Reshaping a minibinder for an ASCH domain

A tryptophan, the bulkiest of side chains, sits in a helix at one site on an ASCH domain-containing protein from Sphingomonadaceae. That protein is our target, and its partner is a 68-residue minibinder. All structures and outcomes here are computed, and none has been tested at the bench.

Target: MRAISLWQPWASAIPLGHKSIETRHWATPYRGELAIHAAKRFAREEREFAQIERALGRMPARLPLGAIVAVVDLIDVRTSDDLLAEGIGPIEKLYGNYGPGRFGWVLANVRPLREPVGCVGRQGFWTLPDVVVAAVRESIAT

Starting binder: MLSKKQQKIKDAIIKFLKENGLEELVENFEKNFGKIKISFKKSEIKKLGDMQSNLFKLYRMVYKELQK

This is the structural model for those sequences.
Amino acid sequence: MRAISLWQPWASAIPLGHKSIETRHWATPYRGELAIHAAKRFAREEREFAQIERALGRMPARLPLGAIVAVVDLIDVRTSDDLLAEGIGPIEKLYGNYGPGRFGWVLANVRPLREPVGCVGRQGFWTLPDVVVAAVRESIAT
Amino acid sequence: MLSKKQQKIKDAIIKFLKENGLEELVENFEKNFGKIKISFKKSEIKKLGDMQSNLFKLYRMVYKELQK
């Protein structure tokens, strides 16, 4: 199972239903299952954003760190220009960087984990260890 | 009662929400602002390629207003 790491609060925005496009400066031909990993990093700027989102009524007070929080399907990769031309809602635009030369990874079939699965994250596009995959599949099955 | 600094933070965030098509969120924000702890410090502010979301733009805008 492939994975990407996001900082909070962007990581939890996906299973909470606020974010369905992940913006990156690089594309991939990969389509299929994608684990969403919440990075262990949670610096002051990210904590301040999470508190603003809490005040907006969009985030819980506590967010998982260093853990898998959801499994999604990566169904398409679009340019930021094409996505903007199609009309990105203001809530989705809040959670992304749609600058020139960037890409939106279109996510579907969001399966939140009942319990976050602790895991050391990696940069870029990486693969879950088999033991973590088993724990993740158990967390979404029930 | 909000302090003068906290009122500036609140007003700057409300302005951002209205200017960016997020006015529907203002009512909840106003109800909940007193329940959160926001300081907006300059330390560790960096321009990161993947971190140029509207939330980071909001943070920078509020910080700039607080320096006036």

Every change is made in the binder, and each mutant is built on and compared with the reference, the best design so far.

Q: What do E24T, L25K and I36E do together?

A: Predicted affinity falls sharply. In the reference, binder Leu25 rests on target Leu56 and Arg58, binder Ile36 covers target Gln51 and Ala55, and binder Glu24 only grazes the target. The mutant has no reliable placement, plausibly because charges replace greasy contacts.

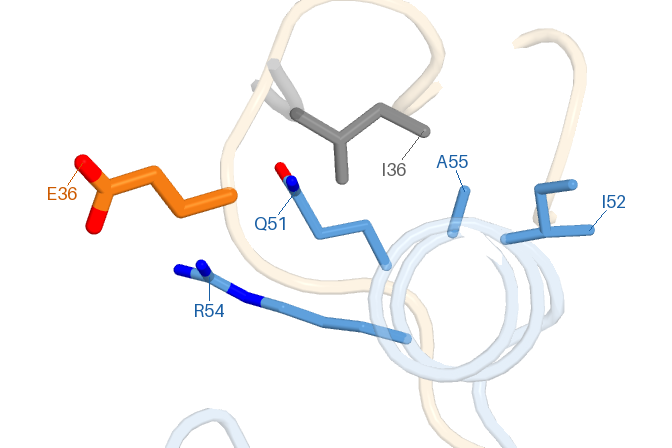
I36E overlaid on the earlier pose near target Gln51, Ile52 and Ala55, with the old side chain gray, the new one orange and the target blue. In every panel, a dashed line is a polar contact in that particular model; the text goes by what most predictions agree on, which may be fewer bonds.

Q: How does L25F fare?

A: Predicted affinity rises, and this becomes the reference. The phenylalanine, in the binder's second helix, keeps the contacts with target Leu56 and Arg58 and also reaches Ile91. A larger nonpolar surface seems to suit this patch.

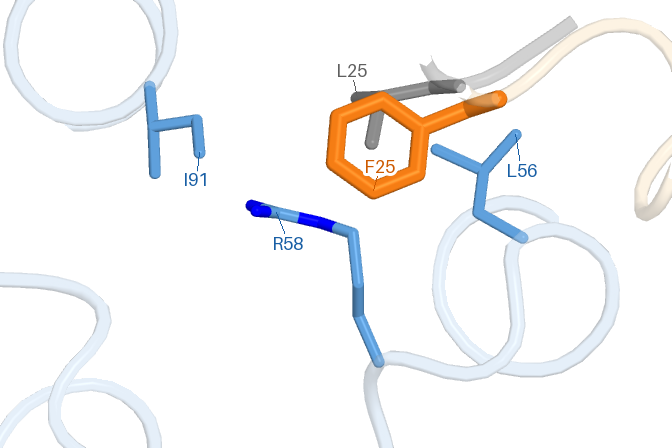
L25F beside target Leu56, Arg58 and Ile91.

Q: What about N54L, Y59L and Y63K, in the fourth helix?

A: There is a steep fall in predicted affinity. The reference hydrogen-bonds to the target's Lys93 backbone through Asn54 and to its Glu48 through Tyr59, while binder Tyr63 has no lasting contact. Leucine side chains can form neither bond, which may be why the mutant's pose is uncertain.

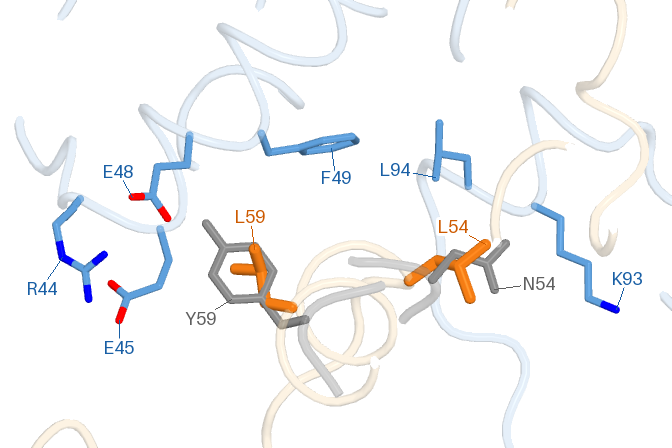
Y59L and N54L with target Glu45, Glu48, Lys93 and Leu94.

Q: And N54L combined with D50K and Q52R?

A: Predicted affinity falls heavily, with no dependable pose. Binder Gln52 lay against target Asn97, while binder Asp50 had no regular partner. Losing the binder's Asn54 hydrogen bond could matter, as could crowding from the new side chains.

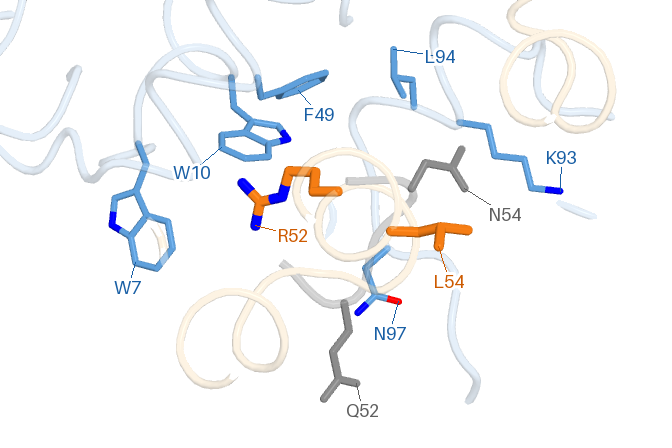
Q52R and N54L superimposed on the earlier pose near target Trp10, Leu94 and Asn97.

Q: Where do the loop changes L22E, K41G and E44T lead?

A: They lead to a fall in predicted affinity. Binder Glu22 forms a salt bridge with target Arg58, and the other changes remove like-charge pairings with target Arg44 and Glu45. But binder Leu22 had covered target Pro90, Ile91 and Leu94, and binder Phe16 also leaves Leu94. Better charge matching apparently cannot repay the lost packing.

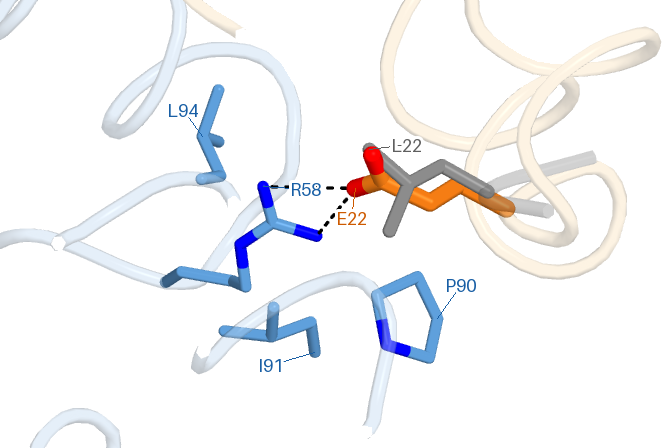
L22E among target Arg58, Pro90, Ile91 and Leu94.

Q: What follows from L17R, S39K and Q52T?

A: Predicted affinity falls a long way, and the binder finds no clear position. Its Leu17, in the first helix, touched target Leu56, and its Ser39 hydrogen-bonded to target Arg44 and Glu48. Long positive side chains probably suit neither role, though the replacement of binder Gln52 beside target Asn97 may contribute.

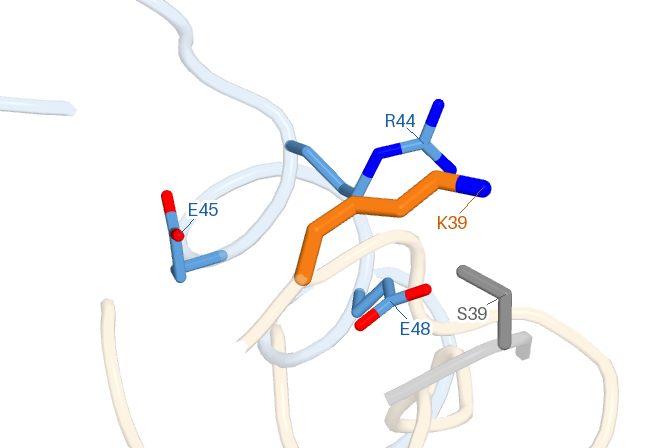
S39K overlaid on the earlier pose by target Arg44, Glu45 and Glu48.

Q: How do M51S, Q52K and N54G play out?

A: Predicted affinity rises, giving a new reference. All three new side chains make little contact, giving up the earlier ones with target Trp7, Asn97 and Lys93. However, binder Leu55 gains a backbone-to-backbone hydrogen bond with target Leu94. Glycine may let the chains approach more closely, so binder Asn54 is dispensable in this combination.

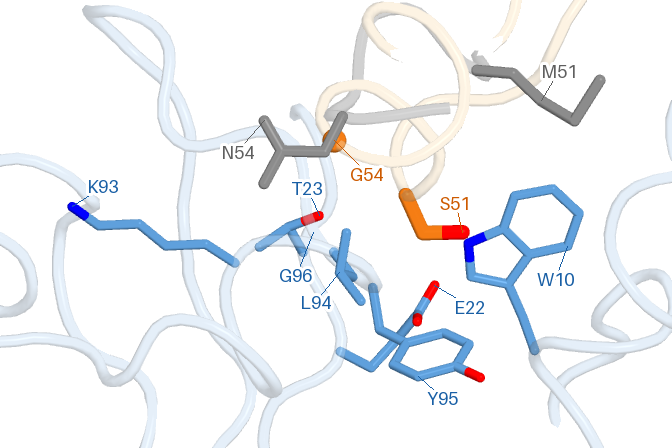
N54G and M51S near target Trp10, Lys93, Leu94 and Gly96.

Q: Does S43H make a difference?

A: Predicted affinity holds about level, and the reference stays. The binder's loop serine hydrogen-bonded to target Glu45, whereas histidine finds no stable partner. That bond seems expendable here.

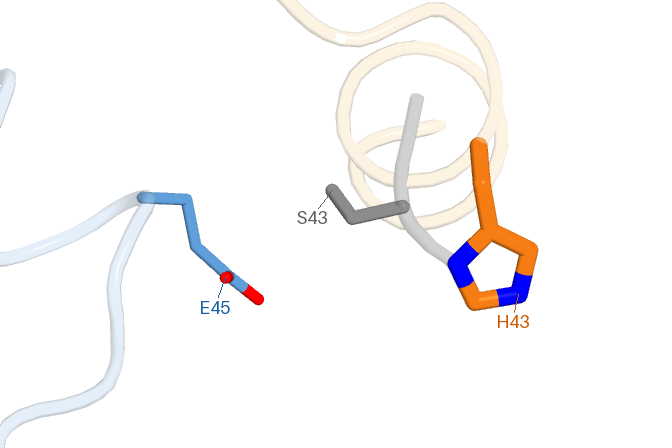
S43H beside target Glu45.

Q: What happens with F25L, D50S and K52I?

A: The result is a large fall in predicted affinity, with no trustworthy pose. The mutant gives up the binder ring that reached target Ile91 and a salt bridge that binder Asp50 now makes with target Arg102. Either could contribute, while binder Lys52 only brushed target Gly96.

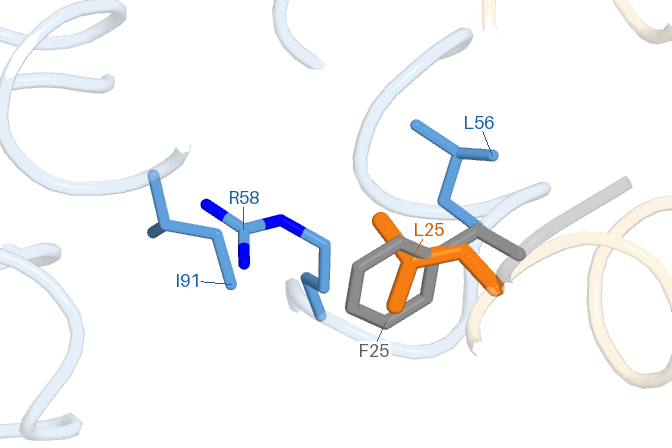
F25L with target Leu56, Arg58 and Ile91.

Q: What comes of L22I, F29V and D50R?

A: Predicted affinity falls sharply, and the placement is unresolved. Branched side chains may fit poorly where binder Leu22 met target Pro90, Ile91 and Leu94 and binder Phe29 covered target Ala55 and Leu56. The new arginine also brings a positive charge toward target Arg102.

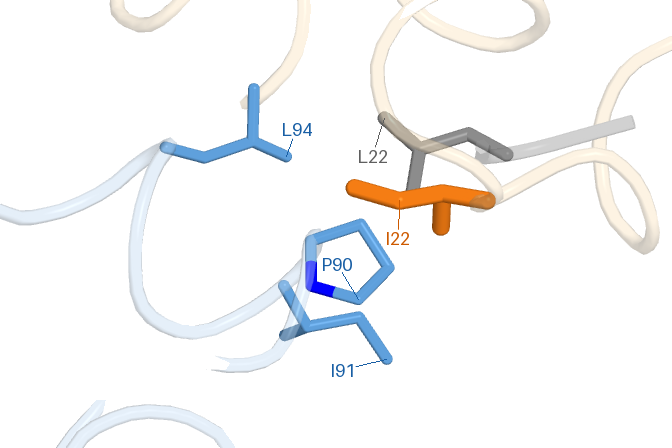
L22I laid over the earlier pose by target Pro90, Ile91 and Leu94.

Q: What does I36N do alone?

A: It makes predicted affinity fall steeply. The binder's loop isoleucine packed against target Gln51 and Ala55, but asparagine only skims Gln51 and Arg54. Binder Asn28 also loses its hydrogen bond to the target's Leu56 backbone. This spot appears to need a well-fitting nonpolar group.

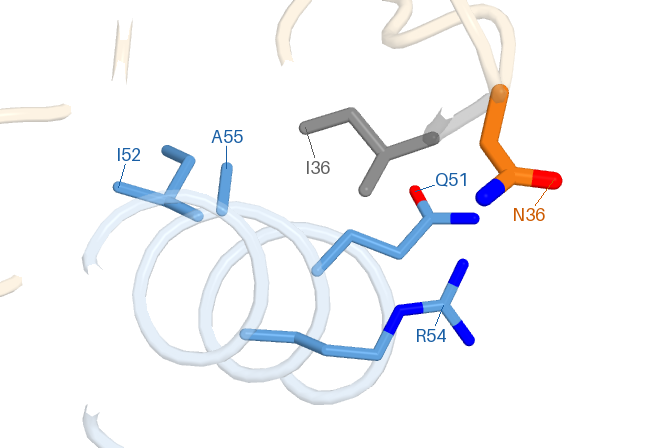
I36N near target Gln51, Ile52, Arg54 and Ala55.

Q: How about G21I, F29K and F40T?

A: Predicted affinity falls far, leaving no convincing pose. Binder Phe29 and Phe40 lay against target Ala55, Leu56 and Ile52, a greasy surface that lysine and threonine probably cover poorly. Replacing binder Gly21, at the edge of target Pro90, could also strain its loop.

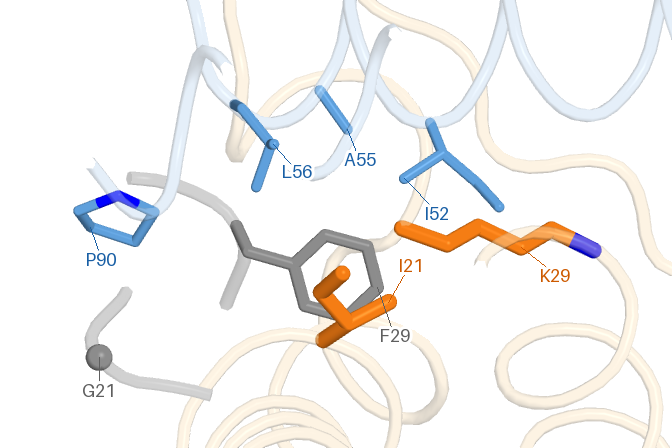
F29K and G21I overlaid on the earlier pose near target Ile52, Ala55, Leu56 and Pro90.

Q: What is the effect of I45L, D50K and K52H?

A: Predicted affinity rises, and the mutant takes over as reference. Binder His52 settles against target Trp7 and Trp10, which the lysine did not engage. Binder Lys50 keeps the backbone hydrogen bond to target Asn97 without the Arg102 salt bridge, and binder Leu45 has no consistent contact. Elsewhere, binder Asn20 and Ile36 gain target Leu94 and Ile52, while binder Phe25 leaves target Ile91. Ring-against-ring packing is an appealing explanation, but no mutant isolates it.

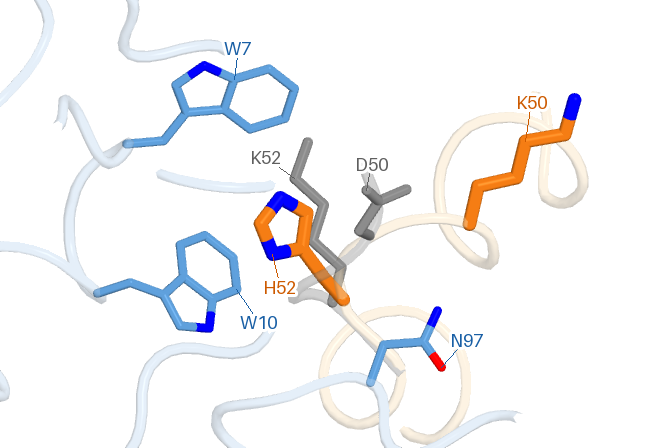
D50K and K52H near target Trp7, Trp10 and Asn97, with the old binder laid onto the new pose.

Q: What about K35R, in the second helix?

A: Predicted affinity falls dramatically. Lysine and arginine both just brush target Arg54. Binder Asn20 and Ile36 lose their newest contacts while others return, which does not explain so large an effect.

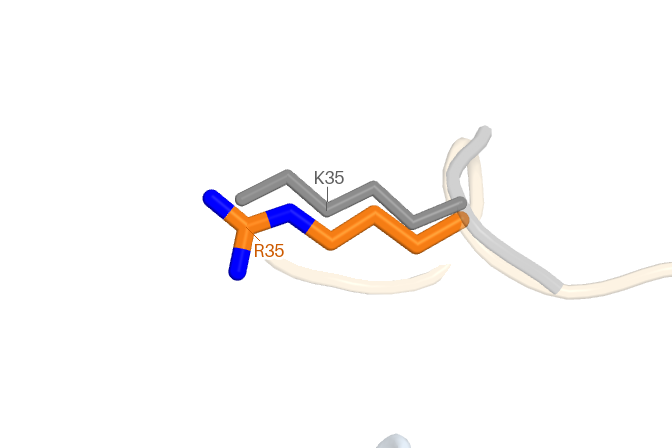
K35R, with no target residue near enough to draw.

Q: How do F29Y, I36Y and S43H fare?

A: A large fall in predicted affinity follows. Binder Tyr29 keeps target Ala55 and Leu56, but binder Tyr36 trades target Ile52 for Arg54, and binder Asn28 leaves target Leu56. Histidine drops the serine's hydrogen bonds to target Arg44 and Glu45. Since S43H alone was neutral on an earlier reference, the tyrosines are likelier causes.

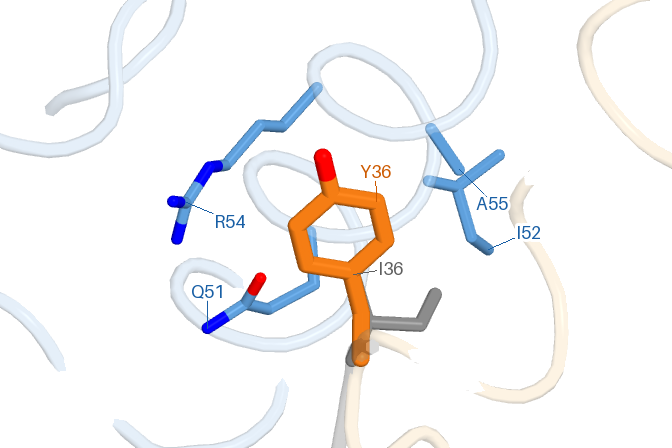
I36Y beside target Gln51, Ile52, Arg54 and Ala55.

Q: What do K35L, K37R and S43G bring?

A: Predicted affinity falls. Binder Leu35 remains peripheral and binder Arg37 gains a backbone hydrogen bond to target Gln51, but glycine loses the serine's bonds to target Arg44 and Glu45. Added loop flexibility might be costly, though the causes cannot be separated.

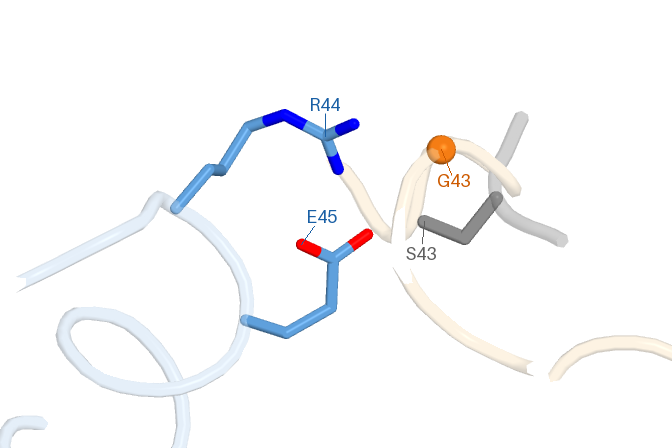
S43G by target Arg44 and Glu45.

Q: What does K41R do?

A: Here predicted affinity falls. Both loop side chains touch target Arg44, but the arginine puts its charge close by, and the backbone hydrogen bonds from binder positions 41 and 42 to that residue disappear. Repulsion may be shifting the loop.

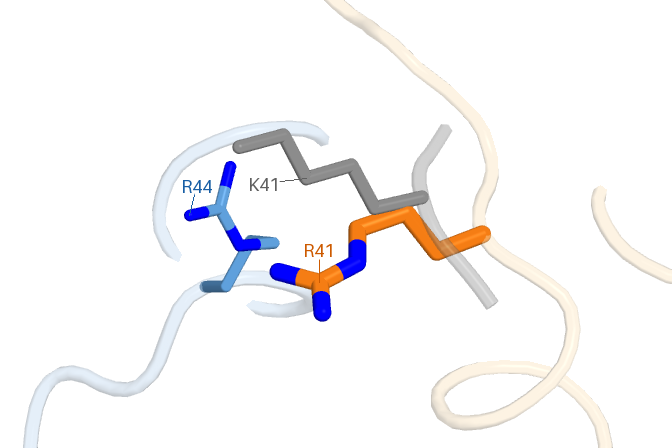
K41R beside target Arg44.

The best design overall is the reference carrying L25F, I45L, D50K, M51S, Q52H and N54G. Its interface is confidently modelled, and its predicted affinity is far above that of the start.

Final binder: MLSKKQQKIKDAIIKFLKENGLEEFVENFEKNFGKIKISFKKSELKKLGKSHSGLFKLYRMVYKELQK

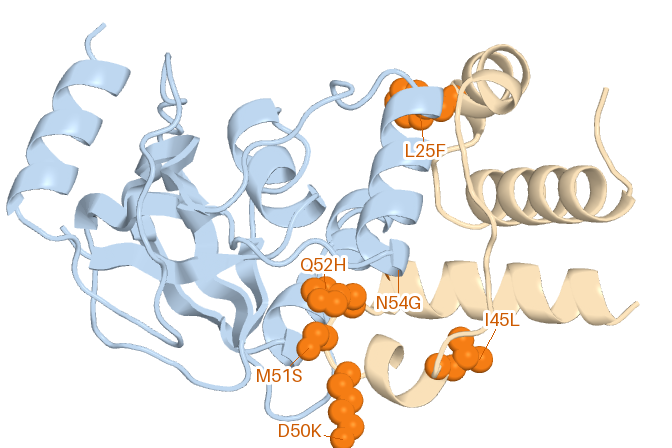
The final complex, with the target pale blue, the binder pale orange and the side chains that differ from the start as orange spheres.

The predictions favor nonpolar cover over the target's Ile52, Ala55, Leu56, Ile91 and Leu94, supplied by binder Ile13, Phe16, Leu17, Leu22, Phe25, Phe29, Ile36, Phe40 and Leu58. Single changes give the clearest evidence: phenylalanine beats leucine at binder position 25, and isoleucine far outdoes asparagine at 36.

Around that core, the favored design has binder Ser39 and Tyr59 hydrogen-bonding to target Glu48, and binder Asn28 and Asn32 to the target's backbone. It places a histidine ring at binder position 52 against the target's tryptophans and a tiny glycine at 54 beside target Leu94, although both arrived with other changes.

The predictions discourage charges in the greasy patch, even with a salt bridge on offer, along with smaller side chains at binder position 29, tyrosines at 29 and 36 together, and arginine in place of binder Lys35 or Lys41.